The surface this binder covers, on a bacterial HD domain-containing protein, is mostly loops, with some helix at its edges. Acidic side chains and exposed backbone fill much of it, alongside prolines and a basic patch. The binder is a 67-residue minibinder that lays two helices across this ground.

Target sequence: MALYRAMTFTVQDAVRIATQAHDGQLDKAGKPYIGHPVRVMNRVSGDYERMAAVLHDVIEDTPVTAEDLLAQGCPPRVVTAVVALSKEPGEPQADYIARVAADPIAVVVKRADIADNFSPPRFDVLDEATQHRLRGKYGEALRLLDVLARS

Starting binder: MEELYKLIRFFRENRREVYNMRQEEKRRNGKNSKLYSILESILRILGAILAILNEIEEILEEIEEEQ

Backbone model:
């Protein structure tokens, strides 16, 4: 059973892990937080990209670790991308984006993540000061991704 | 800002420890255990604290960038 499951880890397995890890978390509109990772997953193609997309906040926002993901059968290539996407407290934004830009799966996921953050249901409910700040942050992140990922 | 980063790391570490305790309790006594329920409640509180601290971090980084 466990060996068979480990050999056939699916996007559905990644969704289950992310849903369980984010259980009880709410977004700013009071909706289940899992909606964001699922929407990001639906913006990307490819099984590994979809797995990384739905898992992209699991290490950053939940107690689940890279080791836990590996133990549950998540492909190491996907875990590497999720780790790249997980910002540490106090990490400079430029260093974080450079790490993401070096991982082809992480780049695809990060662009989709920013796109969801700009979506009207998420962005329009924020106050004007937060909107102004995030436009600057996301604009700079996209600019750096364009420059660094072209190589 | 260093004090805020230390505080975030402190609560992340505590959340991980409580999570490990909950998983061990689940393995030994199942999800219907009273101790499991208590640990789950503590995890929700730690999660809420971290959500607030992360928002404070973003606001303070914005203020520093404007200066």
């Amino acid at each position: 059973m466990a060996l068979y499951r480990a050999m056939t880890f699916t996007v559905q397995d990644a969704v289950r892990i992310a849903t369980q890890a984010h259980d009880g978390q709410l977004d700013k509109a009071g909706k289940p937080y899992i909606g964001h990772p699922v929407r990001v997953m639906n913006r990307v193609s490819g099984d590994y990209e979809r797995m990384a997309a739905v898992l992209h906040d699991v290490i950053e926002d939940t107690p689940v670790t890279a080791e836990d993901l590996l133990a549950q059968g998540c492909p190491p290539r996907v875990v590497t991308a999720v780790v790249a996407l997980s910002k540490e407290p106090g990490e400079p934004q430029a260093d974080y984006i450079a790490r993401v830009a070096a991982d082809p799966i992480a780049v695809v996921v990060k662009r989709a993540d920013i796109a969801d953050n700009f979506s009207p249901p998420r962005f329009d409910v924020l106050d004007e000061a937060t909107q102004h700040r995030l436009r600057g942050k996301y604009g700079e992140a996209l600019r750096l991704l364009d420059v660094l990922a072209r190589s | 800002m260093e004090e805020l980063y230390k505080l975030i790391r402190f609560f992340r570490e505590n959340r991980r420890e409580v999570y490990n305790m909950r998983q061990e309790e689940k393995r030994r006594n199942g999800k219907n255990s009273k101790l499991y329920s208590i640990l789950e409640s503590i995890l929700r509180i730690l999660g809420a604290i971290l959500a607030i601290l992360n928002e404070i971090e973003e606001i303070l980084e914005e203020i520093e960038e404007e200066q």

At the start, the binder's first helix lies along the target loops around P63 and P89, while its second reaches the target's D23, K28, G90, R133 and K137. All structures and changes in binding described here come from computation, not measurement. Each variant is compared with the parent sequence, the best design up to that point. Mutated positions always belong to the binder, and the residues they touch to the target.

The first variant is E58->W, which replaces a second-helix glutamate that forms salt bridges with R133 and K137. It is predicted to bind more weakly. The tryptophan rests against T130 and L134 instead, and that packing probably cannot make up for the lost charge pairing.

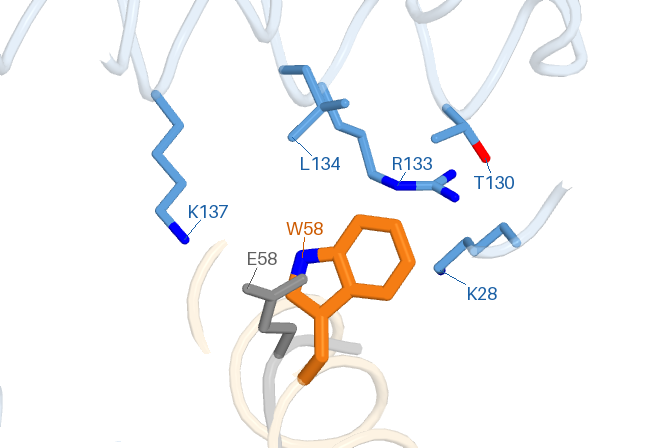
E58->W near target K28, T130, R133, L134 and K137, with the old side chain gray, the new one orange and the target's residues blue. Dashes in these pictures mark polar contacts in a single prediction; the text goes by what most predictions agree on, which may be fewer bonds.

One turn along the helix comes E62->Y. This glutamate both lies against R133 and pairs with its charge. Predicted affinity rises sharply, and the variant becomes the parent sequence. Tyrosine gives up the salt bridge but keeps the packing. An aromatic ring is a good partner for arginine's flat, charged tip, and with E58 already supplying a counter-charge, a ring may be more useful here than another acid.

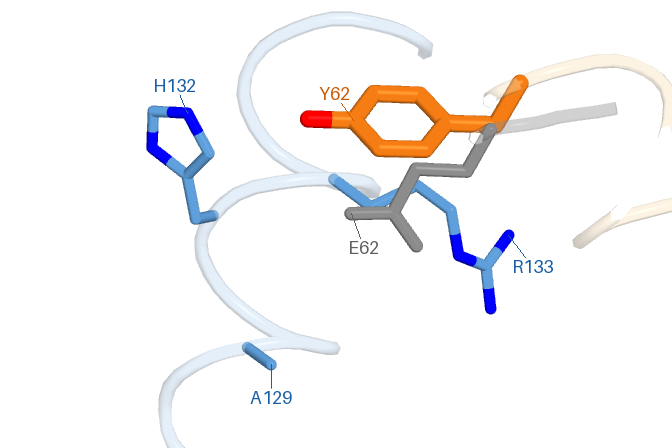
E62->Y beside target A129, H132 and R133.

R9->V changes a first-helix arginine that only grazes P89. Computed binding goes down steeply, and the binder has no reliable placement on the target. So faint a contact does not explain the result, though valine's poor fit to helices could contribute.

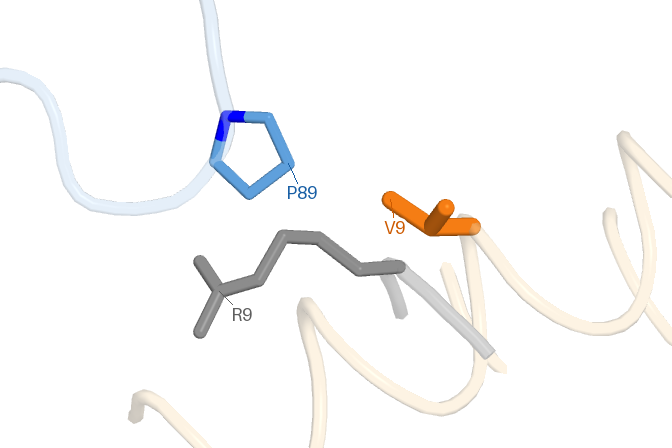
R9->V near target P89, laid onto the parent's pose.

R15->E reverses the charge of a residue that hydrogen-bonds to the backbone of D61 and T62 and packs against T62 and P63. The modelled interaction gets much weaker. Glutamate retains only the contact with P63. It cannot donate hydrogen bonds to backbone carbonyls, and it is probably unwelcome beside an already acidic loop.

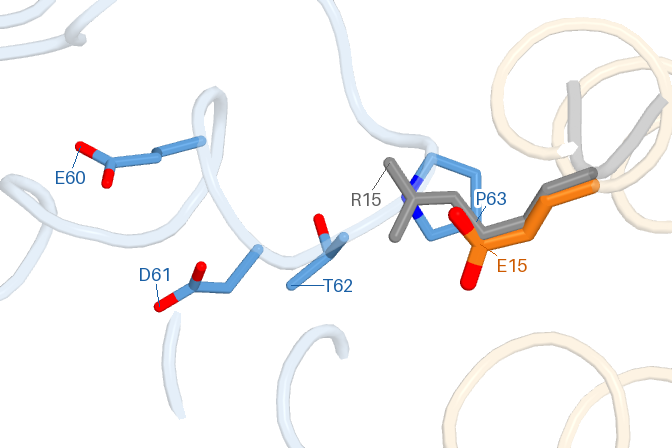
R15->E with target E60, D61, T62 and P63.

In R12->T/E55->F, the arginine being replaced pairs with E88 and rests on P89, while the glutamate, in this parent, pairs with K28 and R133. The variant scores far below the parent in the prediction, with no dependable pose. Removing charged partners from both helices is a plausible cause, but the blame cannot be divided.

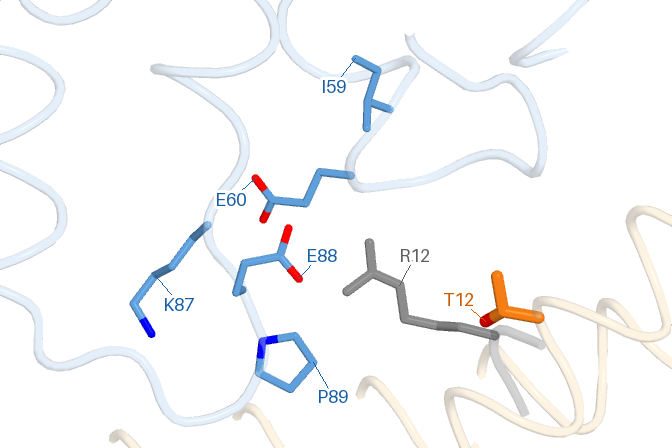
R12->T near target I59, E60, K87, E88 and P89, laid onto the parent's pose.

R12->Q/E58->W again replaces the arginine at E88 and P89, along with the glutamate that meets R133 and K137. Predicted affinity falls a long way, and the docking becomes uncertain. The tryptophan alone cost less in the earlier parent, which hints that neutral glutamine is a poor substitute for R12, although the backgrounds differ.

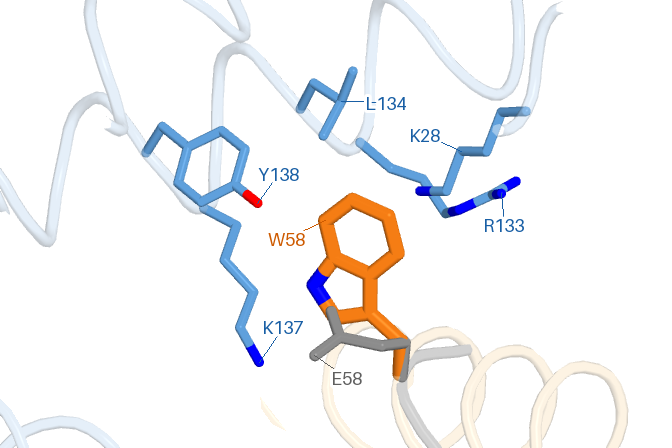
E58->W among target K28, R133, L134, K137 and Y138.

R15->Y/R16->K alters neighbouring arginines. R15 holds the D61 to P63 stretch, while R16 hydrogen-bonds to the P63 backbone, packs on T65 and pairs with D68. This variant is predicted to bind more weakly. The tyrosine hydrogen-bonds to Q25, and the lysine lies against T62 and P63. Elsewhere, the binder's Y19 finds the backbone of Q20 and A21, and its E40 no longer sits near the like-charged D23. The interface seems to shift, without compensating for the arginines' lost hold on the loop.

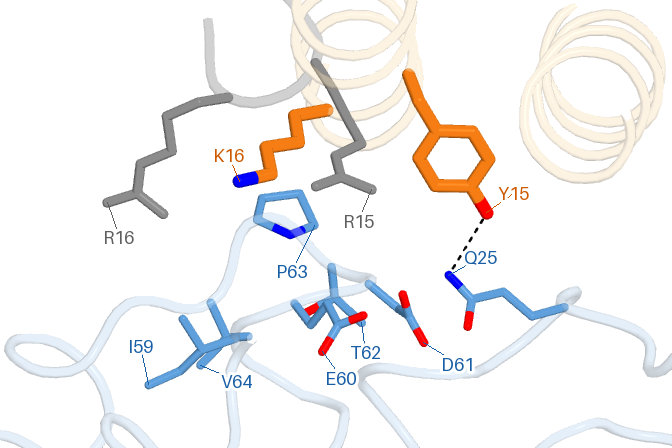
R15->Y/R16->K with target Q25 and the I59 to V64 stretch.

R15->N puts a short, neutral side chain in place of the arginine bonded to the D61 and T62 backbone. Computed binding drops heavily. Like glutamate, asparagine keeps only the P63 contact. Charge repulsion therefore cannot be the whole story at this position, and arginine's reach and hydrogen bonding probably matter too.

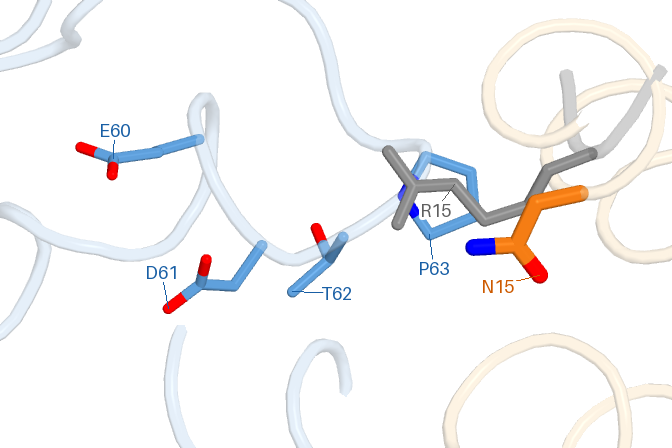
R15->N beside target E60, D61, T62 and P63.

N54->K/E65->K changes second-helix residues that have no lasting contact with the target. The modelled interaction gets stronger, and both lysines join Y62 in the new parent sequence. K54 forms salt bridges with E60 and D61, while K65 still has no regular partner. Bringing a positive charge to the acidic loop is the likeliest explanation, but neither mutation is tested alone.

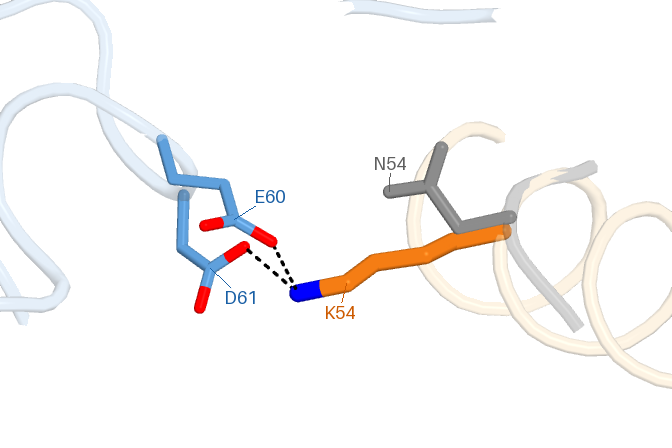
N54->K with target E60 and D61.

K54->R/K65->N revisits those positions, swapping both the lysine paired with E60 and D61 and the lysine that stands free. Predicted affinity falls. Arginine makes the same pairings, and asparagine gains no steady partner, so the contacts do not account for the loss. Either the shape of residue 54 or the charge of residue 65 could matter.

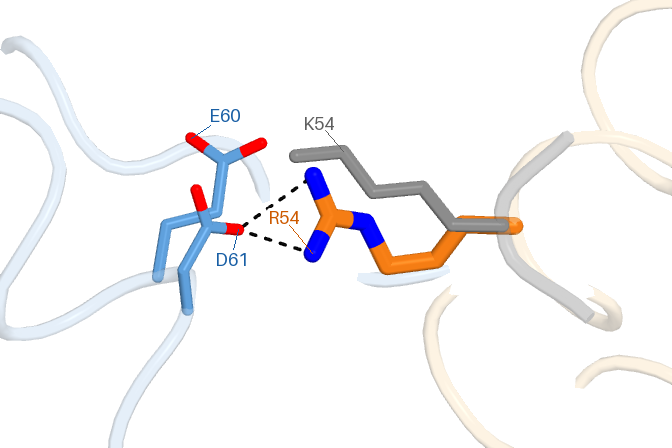
K54->R with target E60 and D61.

E55->D shortens the acid that bridges K28 and R133 by a single methylene. The variant is predicted to bind much more weakly and has no well-defined position on the target. Since the charge is unchanged, the likely problem is reach, or aspartate's lower tendency to form a helix.

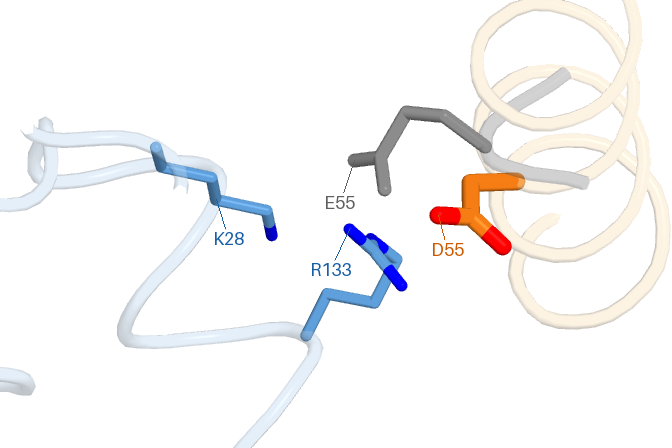
E55->D near target K28 and R133, laid onto the parent's pose.

E57->N/E58->D shortens the glutamate that hydrogen-bonds to the G90 backbone and also the one paired with R133 and K137. Computed binding goes down by a wide margin, leaving the pose in doubt. Both replacements reach less far and suit a helix less well, so either or both could be responsible.

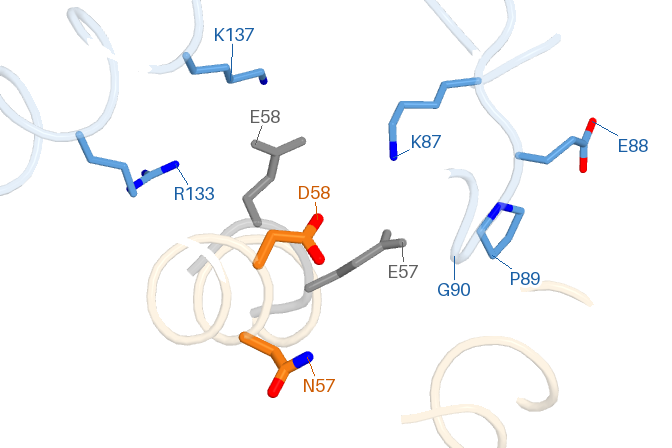
E57->N/E58->D near target K87 to G90, R133 and K137, laid onto the parent's pose.

R12->H/Y62->E replaces the arginine at E88 and P89 and returns the tyrosine on R133 to glutamate. In the prediction, it scores far below the parent. Histidine merely brushes E60 and P89, the binder's Y5 loses its packing on P89, and E62 lies against R133 without a salt bridge. Undoing the earlier tyrosine gain could explain much of this, so the histidine's share is unclear.

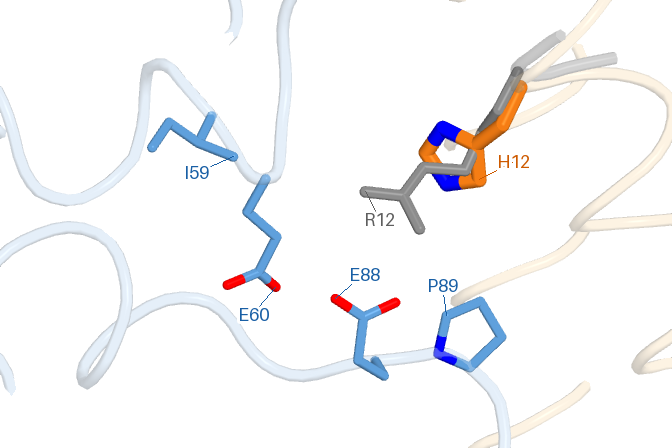
R12->H with target I59, E60, E88 and P89.

R15->E/E58->S removes both the arginine on the D61 to P63 stretch and the acid facing R133 and K137. The modelled interaction weakens greatly, and no convincing pose emerges. That fits the earlier results at both positions, though R15->E was already very costly alone and little can be inferred about serine.

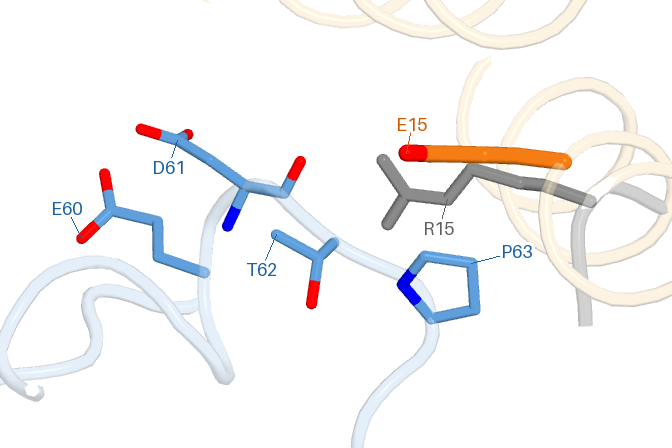
R15->E beside target E60, D61, T62 and P63.

Y5->W/Y19->D changes the tyrosines toward either end of the first helix, with Y5 resting on P89 and G90, and Y19 on P63. Predicted affinity falls sharply, and the binder's placement becomes unreliable. Aromatic rings pack well against proline. Aspartate forfeits that and adds charge near an acidic loop, while tryptophan may be too bulky, but their effects are not separated.

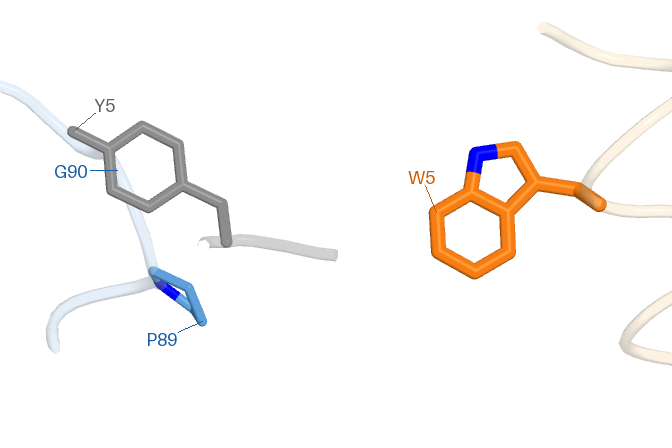
Y5->W near target P89 and G90, laid onto the parent's pose.

R15->M/E58->D pairs a nonpolar replacement for the arginine on the D61 and T62 backbone with a shorter acid opposite R133 and K137. Computed binding goes down. Methionine touches only P63, whereas aspartate keeps the salt bridges and packs against K137. The binder's R44 and K54 gain packing on G24 and E60 respectively, and its R12 slips off P89. The missing backbone hydrogen bonds are a likely cost. Aspartate's ability to hold its partners here also casts some suspicion on E57->N in the earlier pair.

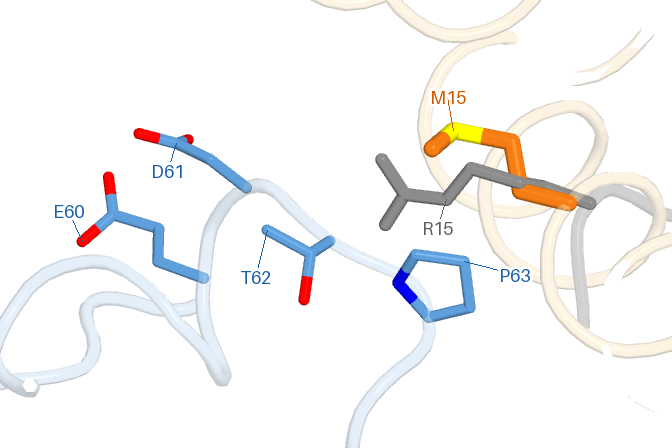
R15->M with target E60, D61, T62 and P63.

E66->N changes the binder's penultimate residue, which has no steady contact with the target. The variant is predicted to bind far more weakly, and its pose is uncertain. The contacts offer no explanation.

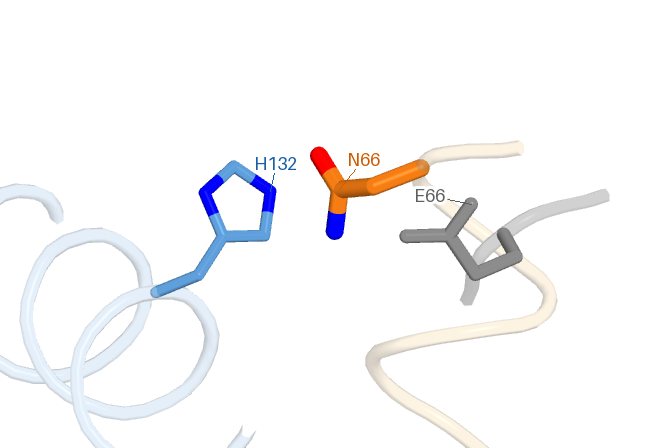
E66->N near target H132, laid onto the parent's pose.

The best design overall carries N54->K/E62->Y/E65->K. It is predicted to bind much more tightly than the starting binder, and its interface is modelled with confidence.

Final binder: MEELYKLIRFFRENRREVYNMRQEEKRRNGKNSKLYSILESILRILGAILAILKEIEEILEYIEKEQ

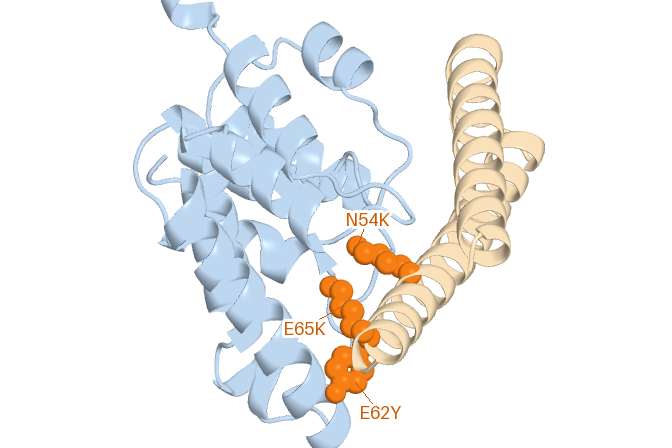
The whole final complex, with the target pale blue, the binder pale orange and the side chains that differ from the start as orange spheres.

Against this target, the predictions favor long, positively charged side chains facing the acidic loops. The clearest case is the binder's R15, whose hydrogen bonds to the D61 and T62 backbone are matched by none of the replacements tried. Arginines at 12 and 16, facing E88 and D68, and lysine at 54, facing E60 and D61, also look worth keeping, although that evidence comes from paired mutations. Tyrosines at 5 and 19, together with I8, cover the target's prolines.

At the basic patch, the predictions favor glutamate at 55 for K28 and R133, an acid at 58 for R133 and K137, and tyrosine at 62 to pack against R133. E57 meets the G90 backbone, while the binder's R44 and E61, both untested, pair with D23 and K87 in the final model.

The changes to avoid, on these predictions, are replacing R15, shortening E55 and trading the acid at 58 for aromatic bulk. Even positions with little or no contact call for care, since single mutations at 9 and 66 each bring a large predicted loss.